# Side-chain changes in a nanobody designed against SdhE

The target was the FAD assembly factor SdhE from Rhodospirillales, a member of a family that helps attach flavin to succinate dehydrogenase. The binder was a nanobody, and both chains are numbered sequentially, without an antibody numbering scheme.

Target sequence: MAESLDIRRKRLKLLSHQRGMLETSLLLRAFAERFLPDLNADGLDRYEAVVDALDNDLMDWIVGKTPPPAHIDPGIIEIIKNIRNET

Starting nanobody: QVKLEESGGGLVQAGGSLRLSCAASGSSLIVFNVGWFRQAPGKEREFVADIRLGDDSTYYADSVKGRFTIYRDNYKNTVYLQMNSLKPEDTAVYYCNADNELFSKPYWGQGTQVTVSS

Modelled complex:
Amino acid sequence: MAESLDIRRKRLKLLSHQRGMLETSLLLRAFAERFLPDLNADGLDRYEAVVDALDNDLMDWIVGKTPPPAHIDPGIIEIIKNIRNET
Amino acid sequence: QVKLEESGGGLVQAGGSLRLSCAASGSSLIVFNVGWFRQAPGKEREFVADIRLGDDSTYYADSVKGRFTIYRDNYKNTVYLQMNSLKPEDTAVYYCNADNELFSKPYWGQGTQVTVSS
């Protein structure tokens, strides 16, 4: 059976907290707290791709060192950039 | 949790002006399309104006075009609706809306009353 949206949100919230790098952990925790409950299924798909990325790659996209690859949604990255700019 | 709070409504004579504010907490409004809708008693909620994320392009209902202006102030995390040359038919509760296609539904404020007397 397909994973329910509620179970999926709980799993992604847990994974958002389990990062090896401090900065990505703080950013994804903030994203998960603020937005994860409100994402639709497409938004959850796109966020999961970001959660699955390596910390160094994620930081390179957030700081603008490299553009995200085609499978990483620029809309999700822009939201994370805005979280970072607030802190 | 994103929360929207409208303000700036009130009573004004026809021909007058008001500026509505939509202030957000919990997220920057720059990542949303932000719009204004209005609802008069007994009528359906109707689109007034919006400002799009990305390029800040703006769109207006025909009934307000040339009289109303929507704009952002990112430092205050606020979107404004400047309403000039107000008419009695502009009387309604005005609602702010923040929307993004990755989200289940838009965020809405609780509304601010605008009353235009003749």

The site on SdhE comprised a helical stretch bearing R34, F35 and D38, the loop residues L39 and N40, the following helix from D42 to R46, and a largely helical segment from D73 to E86. The nanobody met it through CDR1 and CDR3. Every structure and binding outcome described here was computed, and none was measured. Each variant was built from, and compared with, the working design, meaning the best one found up to that point.

## S28Q

The binder's S28, in CDR1, only grazed the target's N82 and E86. The S28Q variant was predicted to bind about as tightly as the working design and was not kept. Glutamine made the same marginal contacts, so a longer neutral, polar side chain apparently added little.

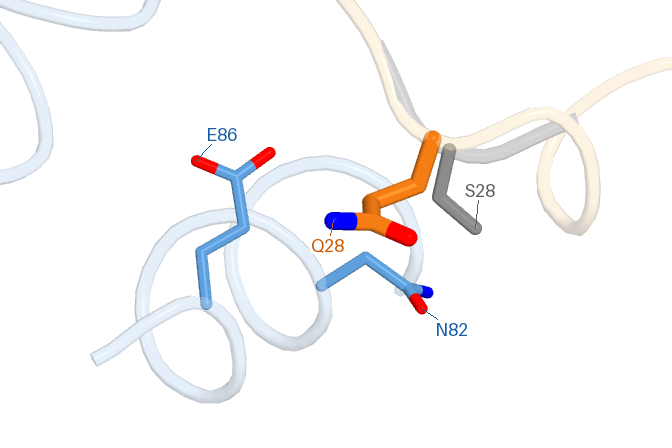
S28Q near N82 and E86, with the old side chain in gray, the new one in orange and target residues in blue. Here and below, any dashes link polar atoms that lie close in one sampled model; the description keeps to bonds found in a majority of the models.

## F103L

In CDR3, F103 lay against the target's F35, D38, L39 and I79, and its backbone hydrogen-bonded to N40. With leucine in its place, the predicted affinity held steady, and phenylalanine was retained. L103 kept only the D38 contact and the backbone bond. Other shifts may have compensated: the binder's F32 replaced S27 against F35, and its E101 formed a salt bridge with R46.

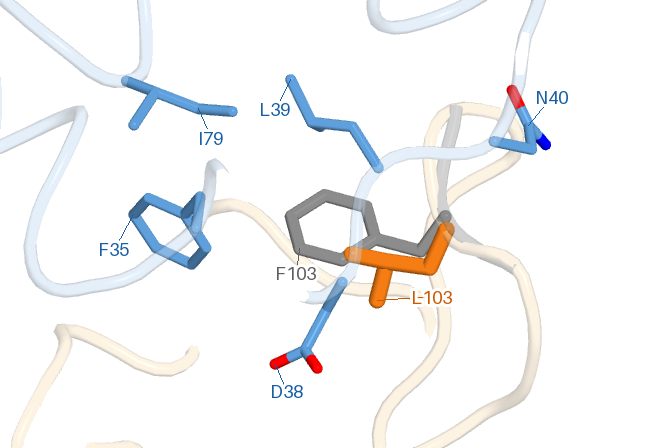
F103L with target residues F35, D38, L39, N40 and I79.

## F103Y

This change added a hydroxyl to the same ring, beside the target's F35, L39 and I79. The modeled complex was greatly destabilized, and the variant was discarded. No reliable binding geometry emerged, so any explanation is tentative, but these nonpolar neighbors may leave a hydroxyl without room or a hydrogen-bonding partner.

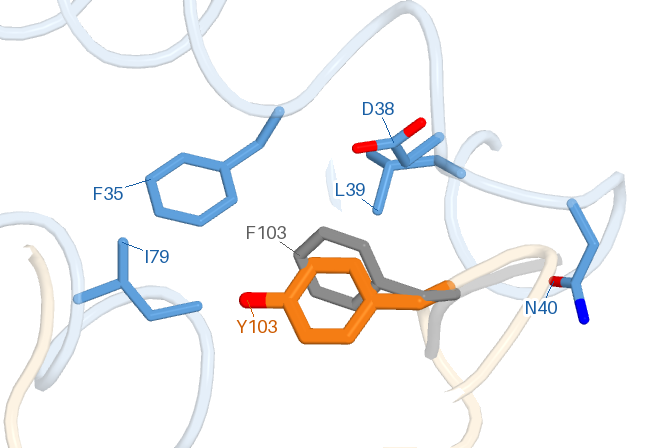
F103Y and the target's F35, D38, L39, N40 and I79.

## Y107F

The binder's Y107, also in CDR3, rested against the target's D38 and hydrogen-bonded to it. Removing its hydroxyl had an unfavorable predicted effect on binding, so tyrosine stayed. F107 still touched D38 but could not donate a hydrogen bond, the likely cause of the decline. The binder's S104 also lost its bond to the L39 backbone, while E101 gained a salt bridge with R46.

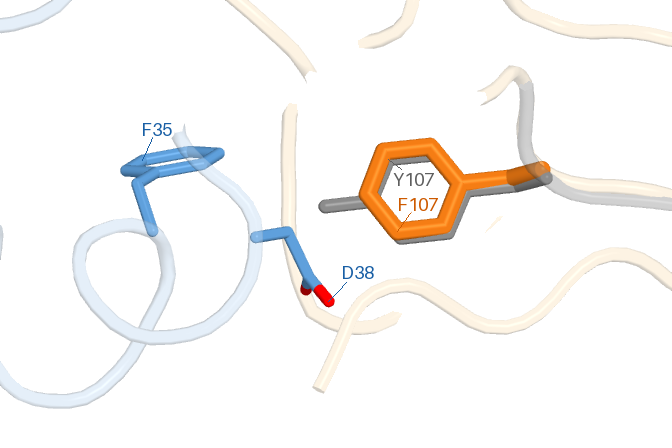
Y107F beside target residues F35 and D38.

## S104I

S104 in CDR3 paired backbone to backbone with the target's D38 and also hydrogen-bonded to the L39 backbone. The isoleucine variant was expected to bind about as well as the working design and was not adopted. I104 preserved the pairing and exchanged the L39 bond for packing against D38, L39 and N40, apparently an even trade. New contacts from the binder's V31 to E78 and L102 to D42 brought no net benefit.

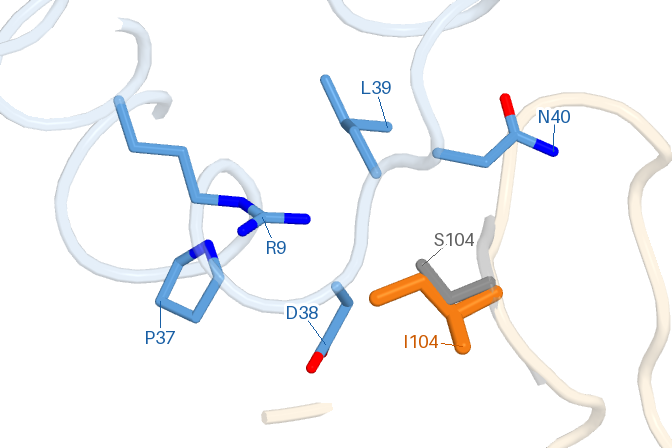
S104I with target residues R9, P37, D38, L39 and N40.

## S27K

The binder's S27, in CDR1, sat against the aromatic ring of the target's F35. With lysine there, the computed affinity declined, and the change was dropped. K27 left F35 to lie along R34 and form a salt bridge with D38, while the binder's Y107 lost its packing on D38. The new ion pair probably did not repay the contacts it displaced.

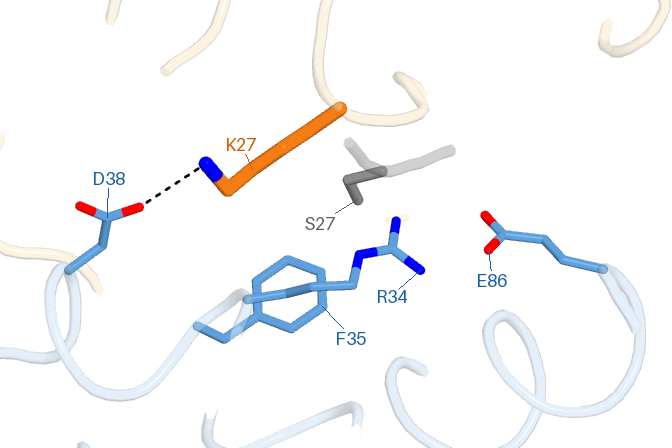
S27K among the target's R34, F35, D38 and E86.

## L102V

L102 in CDR3 contacted the target's G43, R46 and I76 and shared a backbone hydrogen bond with N40. When valine was modeled, the complex was severely destabilized, and leucine was kept. The variant could not be placed on the target with confidence. Being shorter and branched next to the backbone, valine may neither reach leucine's partners nor suit the loop's conformation.

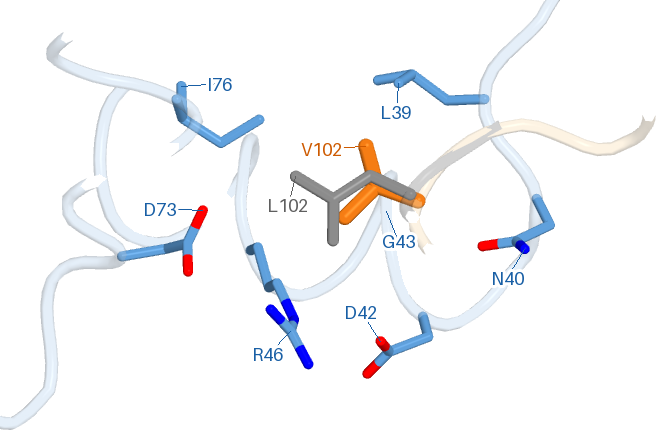
L102V with surrounding target residues, including N40, G43, R46 and I76.

## Y107R

Arginine was substituted for the tyrosine that packed against and hydrogen-bonded to the target's D38. The predicted effect was unfavorable, and the working design stood. Although arginine could in principle pair with aspartate, no dependable bound arrangement was found. A flexible, charged chain may be a poor substitute for a hydroxyl held on a rigid ring.

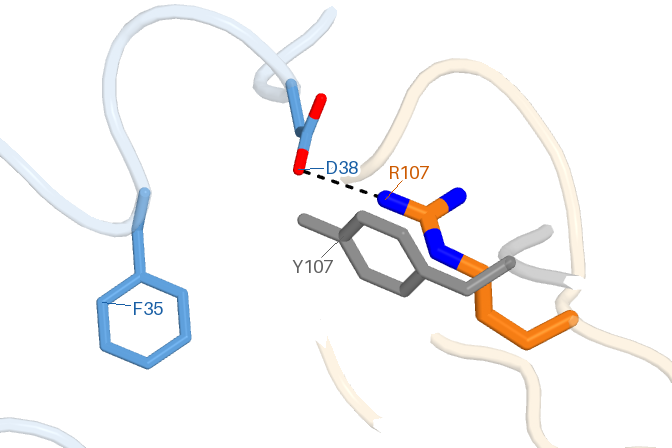
Y107R next to the target's F35 and D38.

## S27I

Here the small, polar serine against the target's F35 was replaced by isoleucine. This variant was predicted to bind more tightly and became the working design. I27 stayed on F35, where its larger nonpolar surface probably suited the ring better. Further along CDR1, I30 reached the target's E78, and V31 reached G75 and E78. In CDR3, L102 lost I76 and S104 lost its bond to L39.

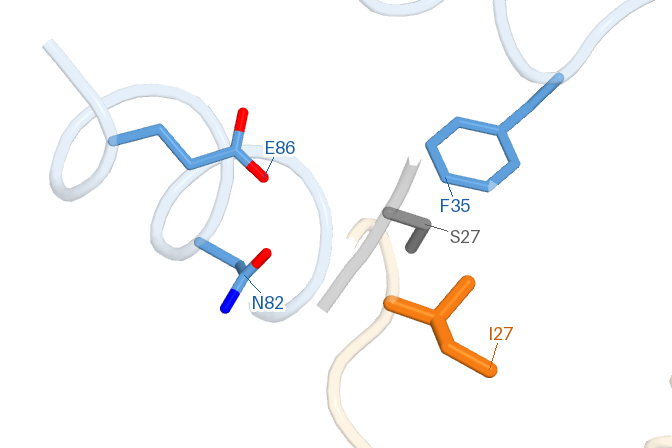
S27I with target residues F35, N82 and E86.

## S28E

In the new working design, the binder's S28 packed against the target's N82. On its change to glutamate, the predicted affinity fell sharply, so serine remained. E28 still touched N82, but the binder's I30 lost its contact with E78. Since neutral glutamine had been tolerated, albeit before S27I, repulsion from the target's acidic E78 is a plausible cause.

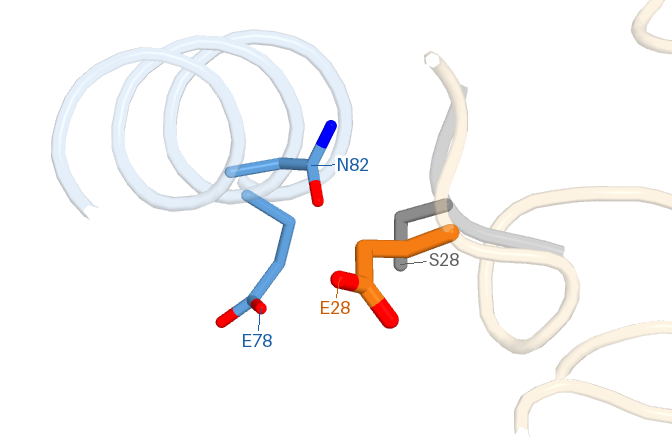
S28E near the target's E78 and N82.

## G26I

The backbone of G26, in CDR1, hydrogen-bonded to the target's R34. Isoleucine at this position destabilized the modeled complex and was not carried forward. I26 packed against R34 and F35, and its backbone bonded to N82 instead of R34. That switch suggests a rearranged loop, perhaps because glycine permits a conformation that a branched residue resists.

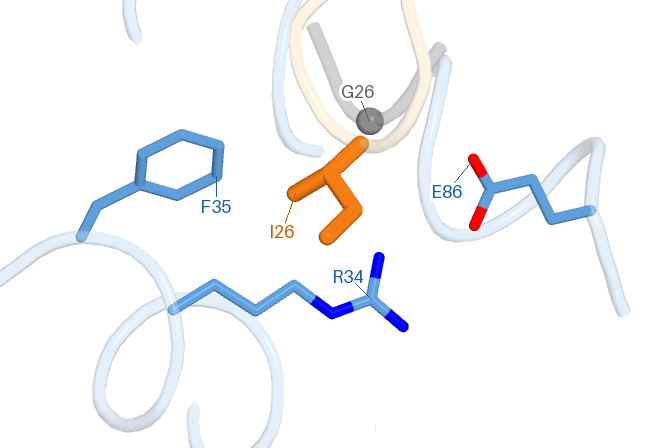
G26I with target residues R34, F35 and E86.

## Y107F in the I27 background

With I27 present, the binder's Y107 still touched and hydrogen-bonded to the target's D38. The computed effect of phenylalanine was unfavorable, and tyrosine was again retained. This time the ring hardly met D38 at all, which supported the inference that the hydroxyl secures it there.

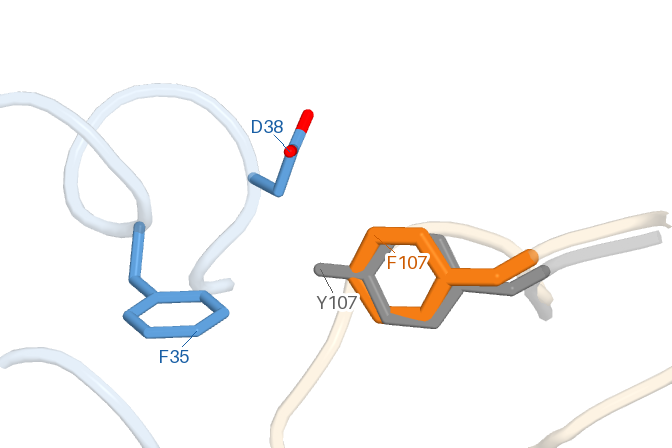
Y107F alongside the target's F35 and D38.

## L53S

The binder's L53, in CDR2, had no consistent contact with the target. The serine variant was predicted to bind more tightly and replaced the working design. S53 made no lasting contact either, although L102 regained its packing against the target's I76. The effect was presumably indirect, and the contacts do not reveal its mechanism.

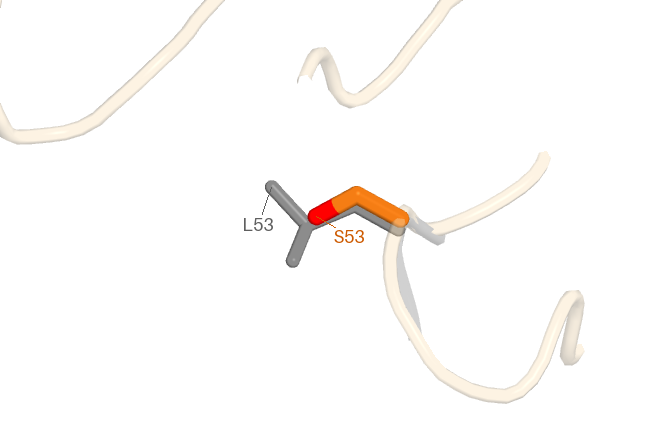
L53S, with no target residue close enough to be drawn.

## I27S

This change returned the isoleucine on the target's F35 to serine, with S53 left in place. The predicted affinity dropped steeply, so I27 was kept. Serine still touched F35, but the binder's framework residue V2 lost R34 and F35, and I30 lost E78. Hydrogen bonds gained by F103 and S104 did not offset this. I27 thus appeared to support its neighbors' packing as well as its own.

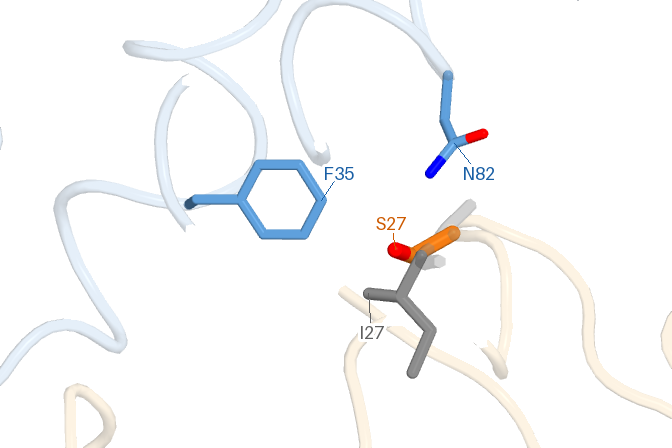
I27S with target residues F35 and N82.

## F103Y in the I27/S53 background

The binder's F103 continued to lie against the target's F35, D38, L39 and I79. When tyrosine was modeled, the complex was strongly destabilized, and the working design was unchanged. Once more there was no trustworthy bound structure, an outcome consistent with a hydroxyl being poorly accommodated, though not proof of it.

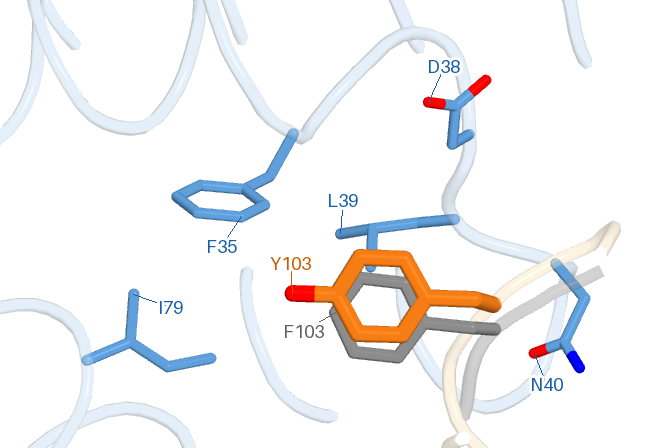
F103Y amid the target's F35, D38, L39, N40 and I79.

## S28P

Proline was introduced in place of the CDR1 serine that contacted the target's N82. Its predicted effect on binding was favorable, and the change entered the working design. P28 packed against E78 and I79 as well as N82, and the binder's F103 recovered its backbone bond to N40. The compact, uncharged ring probably fitted the helix surface and may also have stiffened the loop.

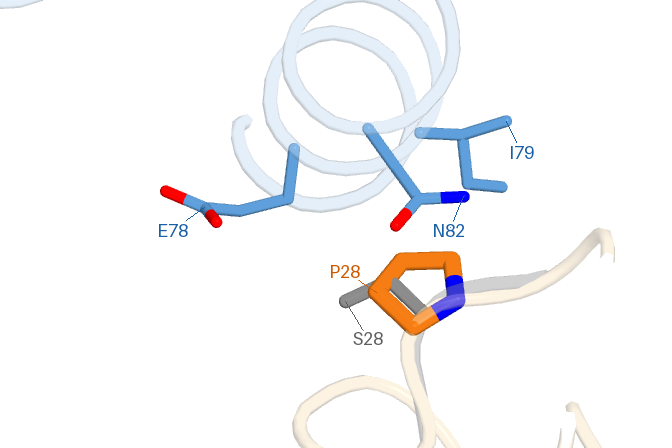
S28P against target residues E78, I79 and N82.

## F103L in the I27/P28/S53 background

F103 now had its original contacts with the target's F35, D38, L39, N40 and I79. The leucine variant was predicted to bind less tightly and was set aside. As before, L103 kept only D38 and the N40 bond, and E101 paired with R46. This time, however, the binder's F32 moved onto I79, V31 lost I79, and L102 lost D42. Compensation for the missing ring seemed less effective in this background.

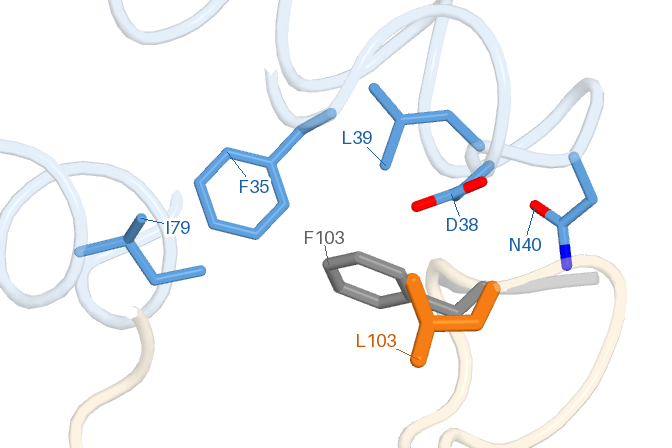
F103L beside the target's F35, D38, L39, N40 and I79.

## The resulting design and the preferences of the site

The best design combined S27I, L53S and S28P. It was predicted to bind far better than the starting nanobody, and its interface was modeled with confidence.

Final nanobody: QVKLEESGGGLVQAGGSLRLSCAASGIPLIVFNVGWFRQAPGKEREFVADIRSGDDSTYYADSVKGRFTIYRDNYKNTVYLQMNSLKPEDTAVYYCNADNELFSKPYWGQGTQVTVSS

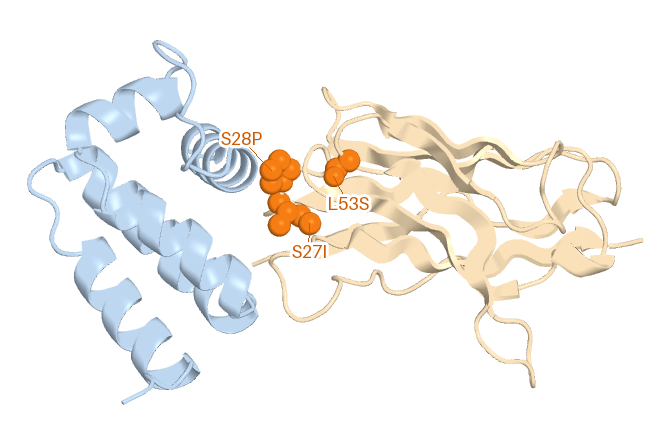
The final complex, with the target in pale blue, the binder in pale orange and side chains that differ from the start as orange spheres.

In CDR3, the predictions favored an unaltered core, with the backbone of positions 101 to 104 hydrogen-bonded to the target's D38 and N40. They preferred leucine at 102, reaching G43, R46 and I76; phenylalanine at 103, against F35, L39 and I79; and tyrosine at 107, bonded to D38. Position 104 accepted serine or isoleucine.

In CDR1, they favored glycine at 26 beside the target's R34, a nonpolar isoleucine at 27 on F35, and a compact proline at 28 against E78, I79 and N82. The binder's V2 and V31 completed this packing but were not varied. Away from the interface, serine was preferred to leucine at 53, for reasons that remained unclear.

The predictions weighed most heavily against valine at 102, tyrosine at 103, glutamate at 28 and a return to serine at 27. They also disfavored isoleucine at 26, lysine at 27, phenylalanine or arginine at 107 and, in the improved background, leucine at 103. Despite the site's acidic residues, neither added positive charge helped, and the modeled interface was better served by close nonpolar packing around preserved hydrogen bonds.